The target is a protein of the Trp operon repressor family.

Target sequence: MQLEKLKGKGLEQLFEAVLSLETMEECYQFFDDLCTVNEMQSLAQRLEVARMLRKGFTYNQIEAETGASTATISRVKRCLNYGNDGYQMALERIGK

Starting minibinder: SKAKKKEIIDLAREELKAAIAAGGDEEDLSDVFHLIAPLIDDDDPEIKDEAWSIMSEGLDVLDQ

The two are predicted to dock like this:
């Protein structure tokens, strides 16, 4: 796992805070305070790229729809194929 | 065909070398990623593995 490099740097507290969120409004409140607009846009873009890749969209289609670079798409694809199934787990749970 | 896919892989390897020589940034590597993207899920494990080798090397260059 990529995050093992950051082990012991307050990640448990962050994940506890995330797990405590109960509504869409609470997600907006917390992440708006925690993240910059650019950080949120990057996170949202990567999730949409993952969703589209799992649906079989091409790189050209994904670039056109999301504005993501080929590097971003390739990084997400590497995670889908060789990562920890985090995208798959989350997308399945939200029905996407 | 497999022969055509091998030609694309060979081209992508040459483009990767050229991109690294040019500086190895996202713009330089974009053509490489576009060339191999259709092959990274190929049914032939040899083609799939070669395509992923190129993609992984390109991403490693960007992450230096």
């Amino acid at each position: 796992m990529q995050l093992e490099k950051l082990k012991g740097k307050g990640l448990e507290q962050l994940f506890e805070a995330v797990l405590s969120l109960e509504t869409m409004e609470e997600c907006y409140q917390f992440f708006d305070d925690l993240c910059t607009v650019n950080e949120m846009q990057s996170l949202a873009q990567r999730l949409e790229v993952a969703r589209m890749l799992r649906k079989g969209f091409t790189y050209n289609q994904i670039e056109a729809e999301t504005g993501a670079s080929t590097a971003t798409i390739s990084r997400v694809k590497r995670c889908l194929n060789y990562g920890n199934d985090g995208y798959q787990m989350a997308l399945e749970r939200i029905g996407k | 065909s497999k022969a055509k896919k091998k030609e694309i892989i060979d081209l992508a390897r040459e483009e990767l070398k050229a991109a690294i020589a040019a500086g190895g940034d996202e713009e330089d590597l974009s053509d490489v990623f576009h060339l191999i993207a259709p092959l990274i899920d190929d049914d032939d494990p040899e083609i799939k593995d070669e395509a992923w080798s190129i993609m992984s090397e390109g991403l490693d260059v960007l992450d230096q």

All structures and outcomes here are computed predictions, and none has been confirmed by experiment.

## Trial 1: F33→Q and D60→F

With F33→Q and D60→F, the binder is expected to bind far less tightly. In the starting design, F33 on helix 2 rests against the target's T70 and A71, while D60 on helix 3 forms a salt bridge with the target's R78. The variant cannot be placed reliably, and losing either the aromatic packing or the charge could be responsible. The starting design remains the template, the best design so far and the basis for further edits.

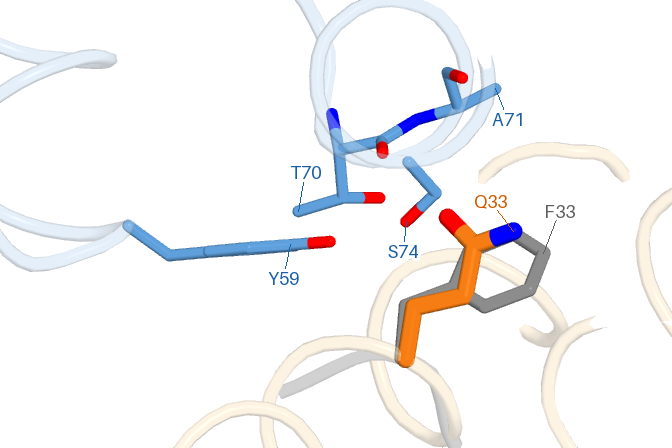
F33→Q laid onto the template's pose, with the old side chain gray, the new one orange and target residues Y59, T70, A71 and S74 blue. Each close-up shows one of several predicted models, with close polar atoms joined by dashes; the description keeps to bonds found in a majority of the models.

## Trial 2: S30→D and K48→H

The S30→D, K48→H variant is predicted to gain affinity. D30 keeps serine's hydrogen bond to the target's T70, despite sitting near the target's negatively charged E63. Position 48 only grazes the target's Y82 either way. The binder's F33 now also reaches the target's S74, which may help, though neither edit can be credited alone. Both join the template.

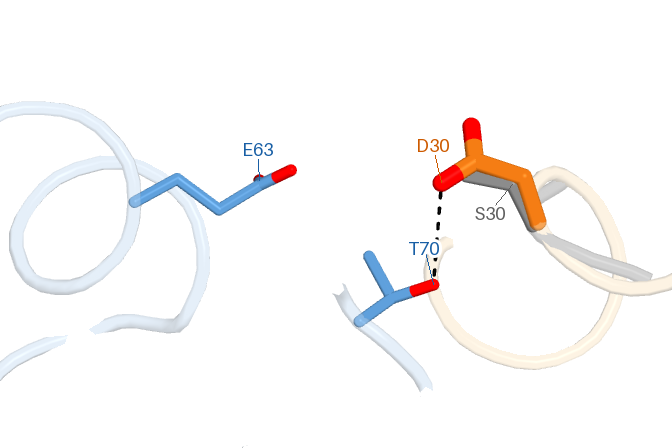
S30→D with target residues E63 and T70.

## Trial 3: E26→L and D30→E

The binder is altered by E26→L and D30→E. Its predicted grip is thereby greatly loosened. Leucine still touches the target's A71, but cannot make glutamate's hydrogen bond to S69 or salt bridge with R75 on the target. E30 stays bonded to the target's T70, while the binder's F33 slips off S74. The lost polar contacts at position 26 are a plausible cause.

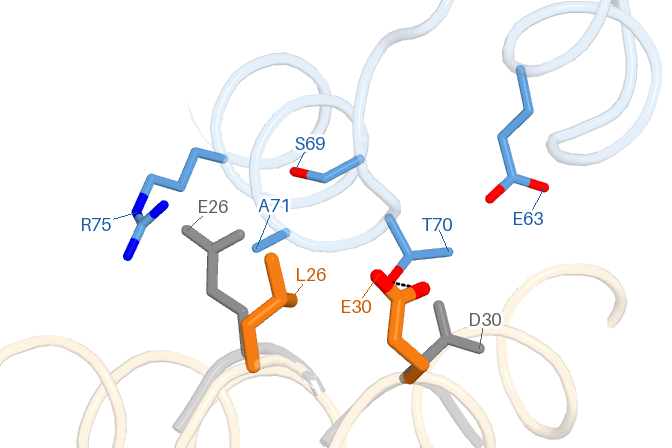
E26→L and D30→E with target residues E63, S69, T70, A71 and R75.

## Trial 4: D30→Q and F33→Y

When D30→Q and F33→Y are introduced, the modelled complex is much weaker. Both original residues meet the target's T70, and F33 also lies against its A71 and S74. That patch may have no room for tyrosine's hydroxyl, but the variant's position is too uncertain to tell.

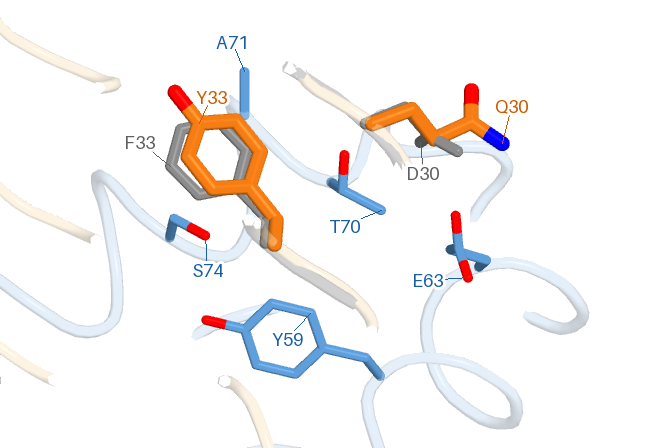
D30→Q and F33→Y with target residues Y59, E63, T70, A71 and S74.

## Trial 5: D25→T and H34→R

With D25→T and H34→R, the binder is expected to bind more tightly. H34 hydrogen bonds to the target's E63 and leans on its T70. The longer, positively charged arginine keeps that packing, forms a salt bridge with E63 and adds a hydrogen bond to the target's N60. Loop position 25 makes no lasting contact either way, so arginine is the likelier contributor, although it is not tested alone. Both edits are carried forward.

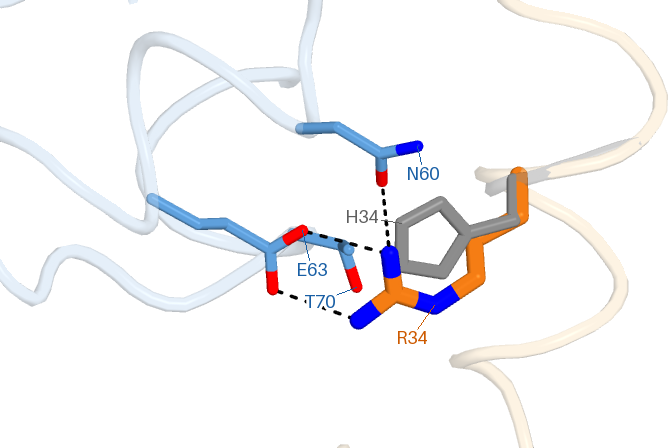
H34→R with target residues N60, E63 and T70.

## Trial 6: L59→Q and D63→W

The L59→Q, D63→W variant is predicted to lose much of its affinity. On the template's helix 3, L59 nestles against the target's S74, R75 and R78, and D63 pairs with both arginines. No dependable binding arrangement emerges for the variant, perhaps because these arginines lose nonpolar packing and a countercharge together.

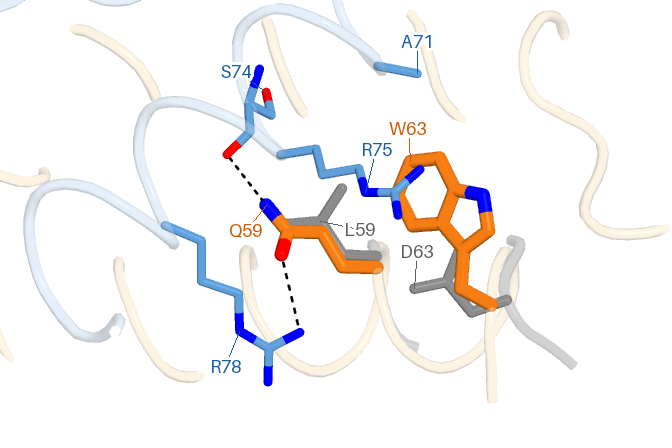
L59→Q and D63→W with target residues A71, S74, R75 and R78.

## Trial 7: S56→Y and L59→Q

The binder is altered by S56→Y and L59→Q, and its computed grip loosens. Tyrosine lies against the target's R78, which serine hardly reaches. Glutamine keeps leucine's packing with the target's R75 and R78, and hydrogen bonds to R78 and the S74 backbone. However, salt bridges vanish between the binder's E26 and R75, and between its D60 and D63 and R78. The new contacts apparently do not repay that loss.

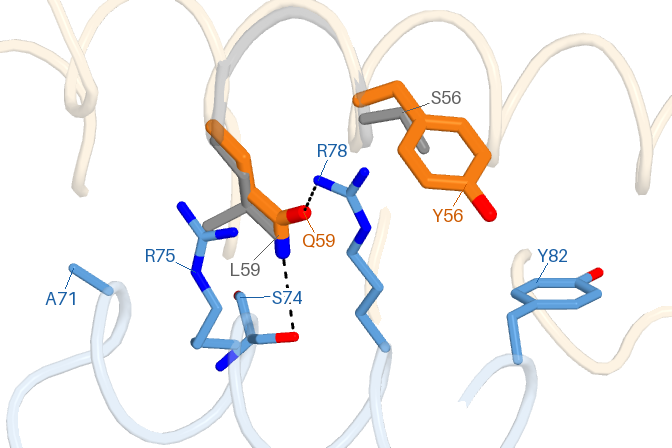
S56→Y and L59→Q with target residues A71, S74, R75, R78 and Y82.

## Trial 8: R34→K and W52→M

When R34→K and W52→M are introduced, the complex is predicted to be far weaker. Lysine retains arginine's partners and also touches the target's Y59. On helix 3, W52 spans the target's K77, R78, N81 and Y82; the slimmer methionine misses K77, which the binder's M55 picks up. The binder's E26 also loses its salt bridge. Tryptophan's broad ring may be hard to replace, but lysine could share the blame.

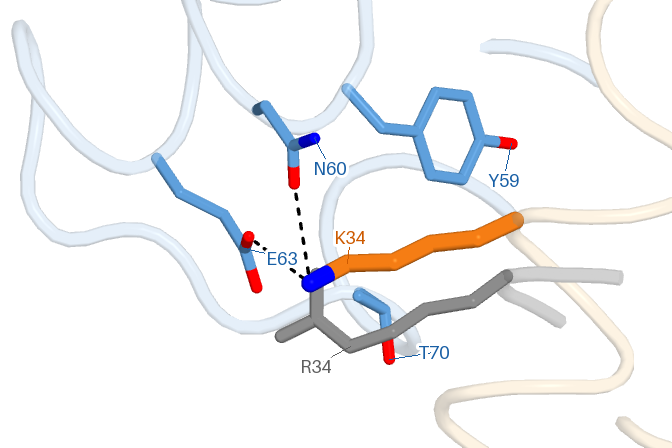
R34→K with target residues Y59, N60, E63 and T70.

## Trial 9: D30→S and H48→K

With D30→S and H48→K, the binder is expected to bind less tightly. Serine keeps the hydrogen bond to the target's T70 and removes the like charge beside its E63, while position 48 stays peripheral. The binder's R34 lifts off T70, and its D41 gains a hydrogen bond to the target's N81. These mixed changes explain little, but the result agrees with trial 2, which these edits reverse.

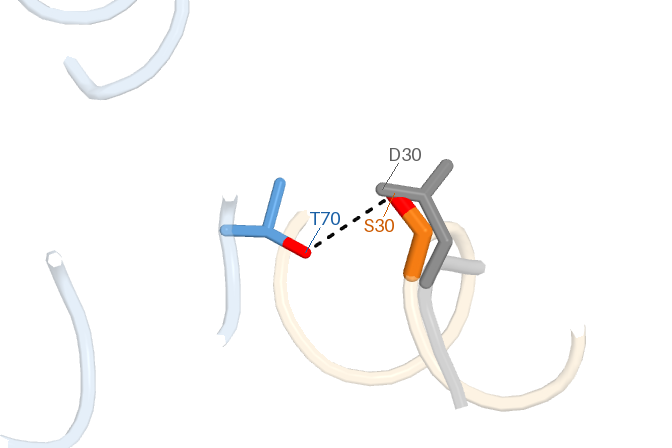
D30→S with target residue T70.

## Trial 10: I40→D and D41→E

The I40→D, D41→E variant is predicted to lose affinity. Both helix 2 positions face the target's K77. D40 keeps isoleucine's packing and adds a salt bridge, and the backbone of the binder's A37 gains a hydrogen bond to K77. The longer E41, however, gives up D41's salt bridge. This suggests that the placement of the negative charge matters.

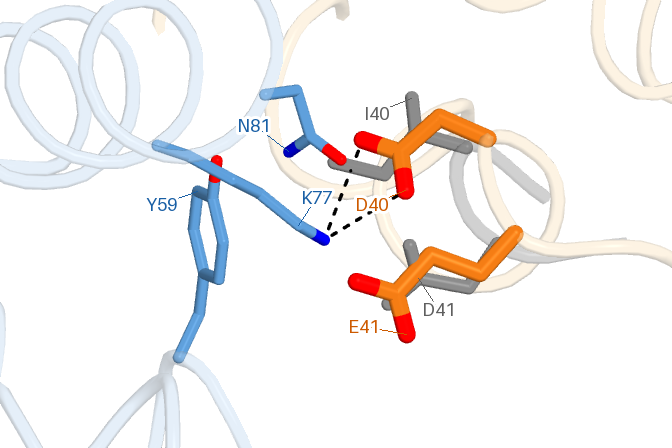
I40→D and D41→E with target residues Y59, K77 and N81.

## Trial 11: A37→R and D60→G

The binder is altered by A37→R and D60→G. Its modelled hold becomes far looser. R37 stays against the target's Y59 and reaches its N60, E63 and T70, all already engaged by the template's R34. Glycine removes the salt bridge to the target's R78 and may destabilize helix 3. The binder also loses E26's salt bridge and D30's hydrogen bond, and together the losses seem to outweigh the gains.

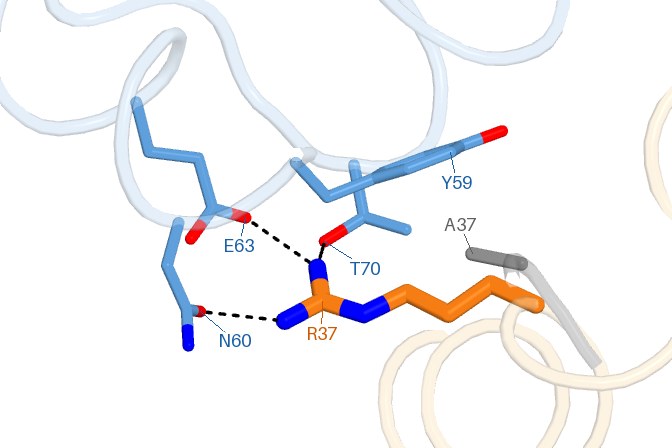
A37→R with target residues Y59, N60, E63 and T70.

## Trial 12: E26→K and D63→N

When E26→K and D63→N are introduced, the computed complex is much weaker. In the template, both acids pair with the target's R75, and D63 also with its R78. Reversing one charge and neutralizing the other probably turns attraction into repulsion, although the variant has no trustworthy placement in which to check this.

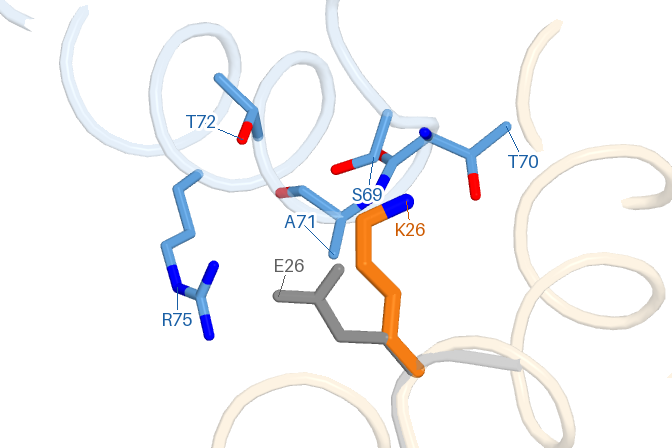
E26→K laid onto the template's pose, with target residues S69, T70, A71, T72 and R75.

## Trial 13: R34→K and L62→F

With R34→K and L62→F, the binder is expected to bind far less tightly. Lysine preserves arginine's contacts with the target's N60, E63 and T70. L62 only brushes the target's A71 and R75, and phenylalanine finds no consistent partner. The binder's E26 loses its hydrogen bond to the target's S69, while D30 gains packing against T70. These small shifts do not explain so large a drop.

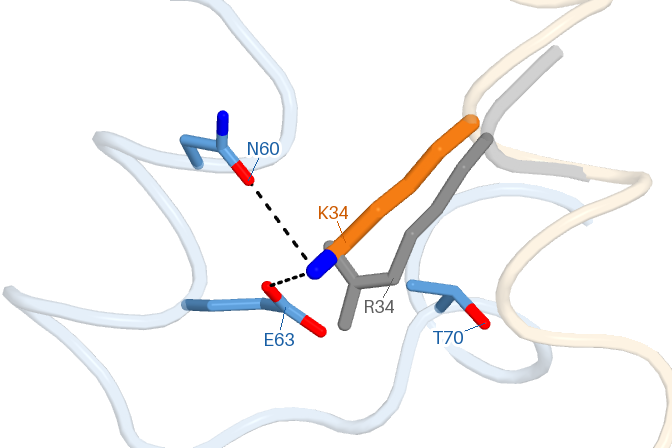
R34→K with target residues N60, E63 and T70.

## Trial 14: R34→N and L59→Q

The R34→N, L59→Q variant is predicted to suffer a large loss of affinity. Short, neutral asparagine cannot reproduce the salt bridge with the target's E63, and glutamine puts a polar group where leucine meets the target's S74, R75 and R78. Either could matter, but how the variant sits on the target is unresolved.

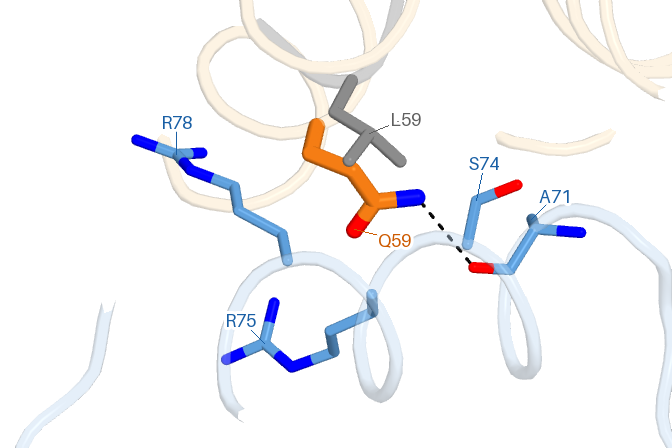
L59→Q with target residues A71, S74, R75 and R78.

## Trial 15: D31→R and I40→T

The binder is altered by D31→R and I40→T. Its predicted grip is thereby tightened. Threonine trades isoleucine's packing against the target's K77 for a hydrogen bond, and unlike in trial 10, D41's salt bridge survives. New hydrogen bonds also link the binder's A37 backbone to K77 and its S56 to the target's R78. Position 31 makes no stable contact either way, though it could help indirectly. Both edits join the template.

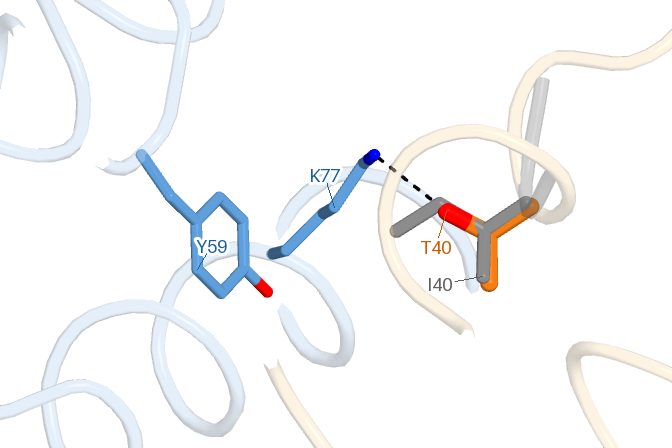
I40→T with target residues Y59 and K77.

## Trial 16: W52→Q and L62→Y

When W52→Q and L62→Y are introduced, the modelled complex is far weaker. Glutamine touches and hydrogen bonds to the target's Y82, but abandons its K77, R78 and N81. The binder's A37 and T40 lose their hydrogen bonds to K77, and E26 its salt bridge. Y62 settles against the target's A71, which appears to be little compensation. The template is unchanged.

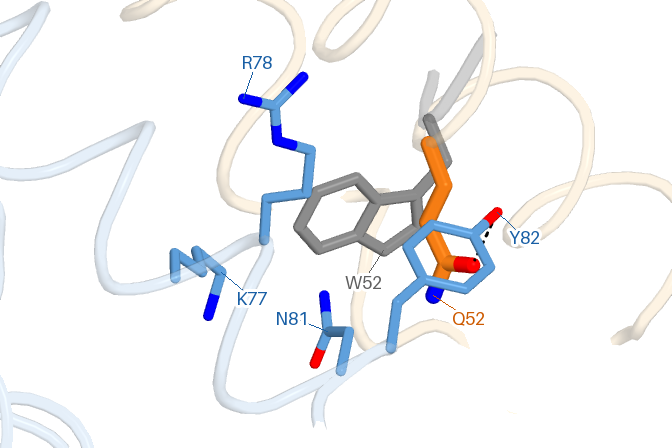
W52→Q with target residues K77, R78, N81 and Y82.

## The final design

The best design comes from trial 15 and carries D25→T, S30→D, D31→R, H34→R, I40→T and K48→H. It is predicted to bind far more tightly than the start, with a confidently modelled interface.

Final sequence: SKAKKKEIIDLAREELKAAIAAGGTEEDLDRVFRLIAPLTDDDDPEIHDEAWSIMSEGLDVLDQ

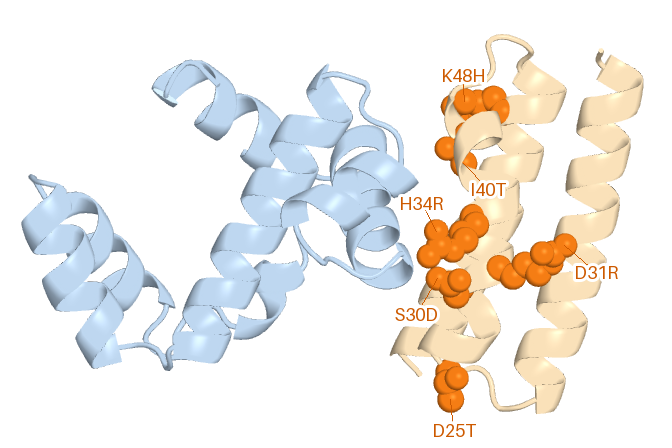
The final complex, with the target pale blue, the binder pale orange and side chains that differ from the start as orange spheres.

## What this target wants

The predictions favor a nonpolar core on binder helices 2 and 3: F33 against the target's T70, A71 and S74, the broad W52 across its K77, R78, N81 and Y82, and M55 and L59 beside its S74.

Around that core, they favor matched charges. The binder's acidic E26, D60 and D63 meet the target's R75 and R78, while D41 and a small, polar T40 hold the target's K77. Arginine at binder position 34 serves the target's N60 and E63, and D30 hydrogen bonds to its T70.

Because edits come in pairs, these individual preferences are inferences. Still, the predictions argue against shrinking W52, making F33 or L59 more polar, replacing R34 even with lysine, or removing the acids that face the target's arginines. New contacts that come at the cost of established salt bridges fare poorly here.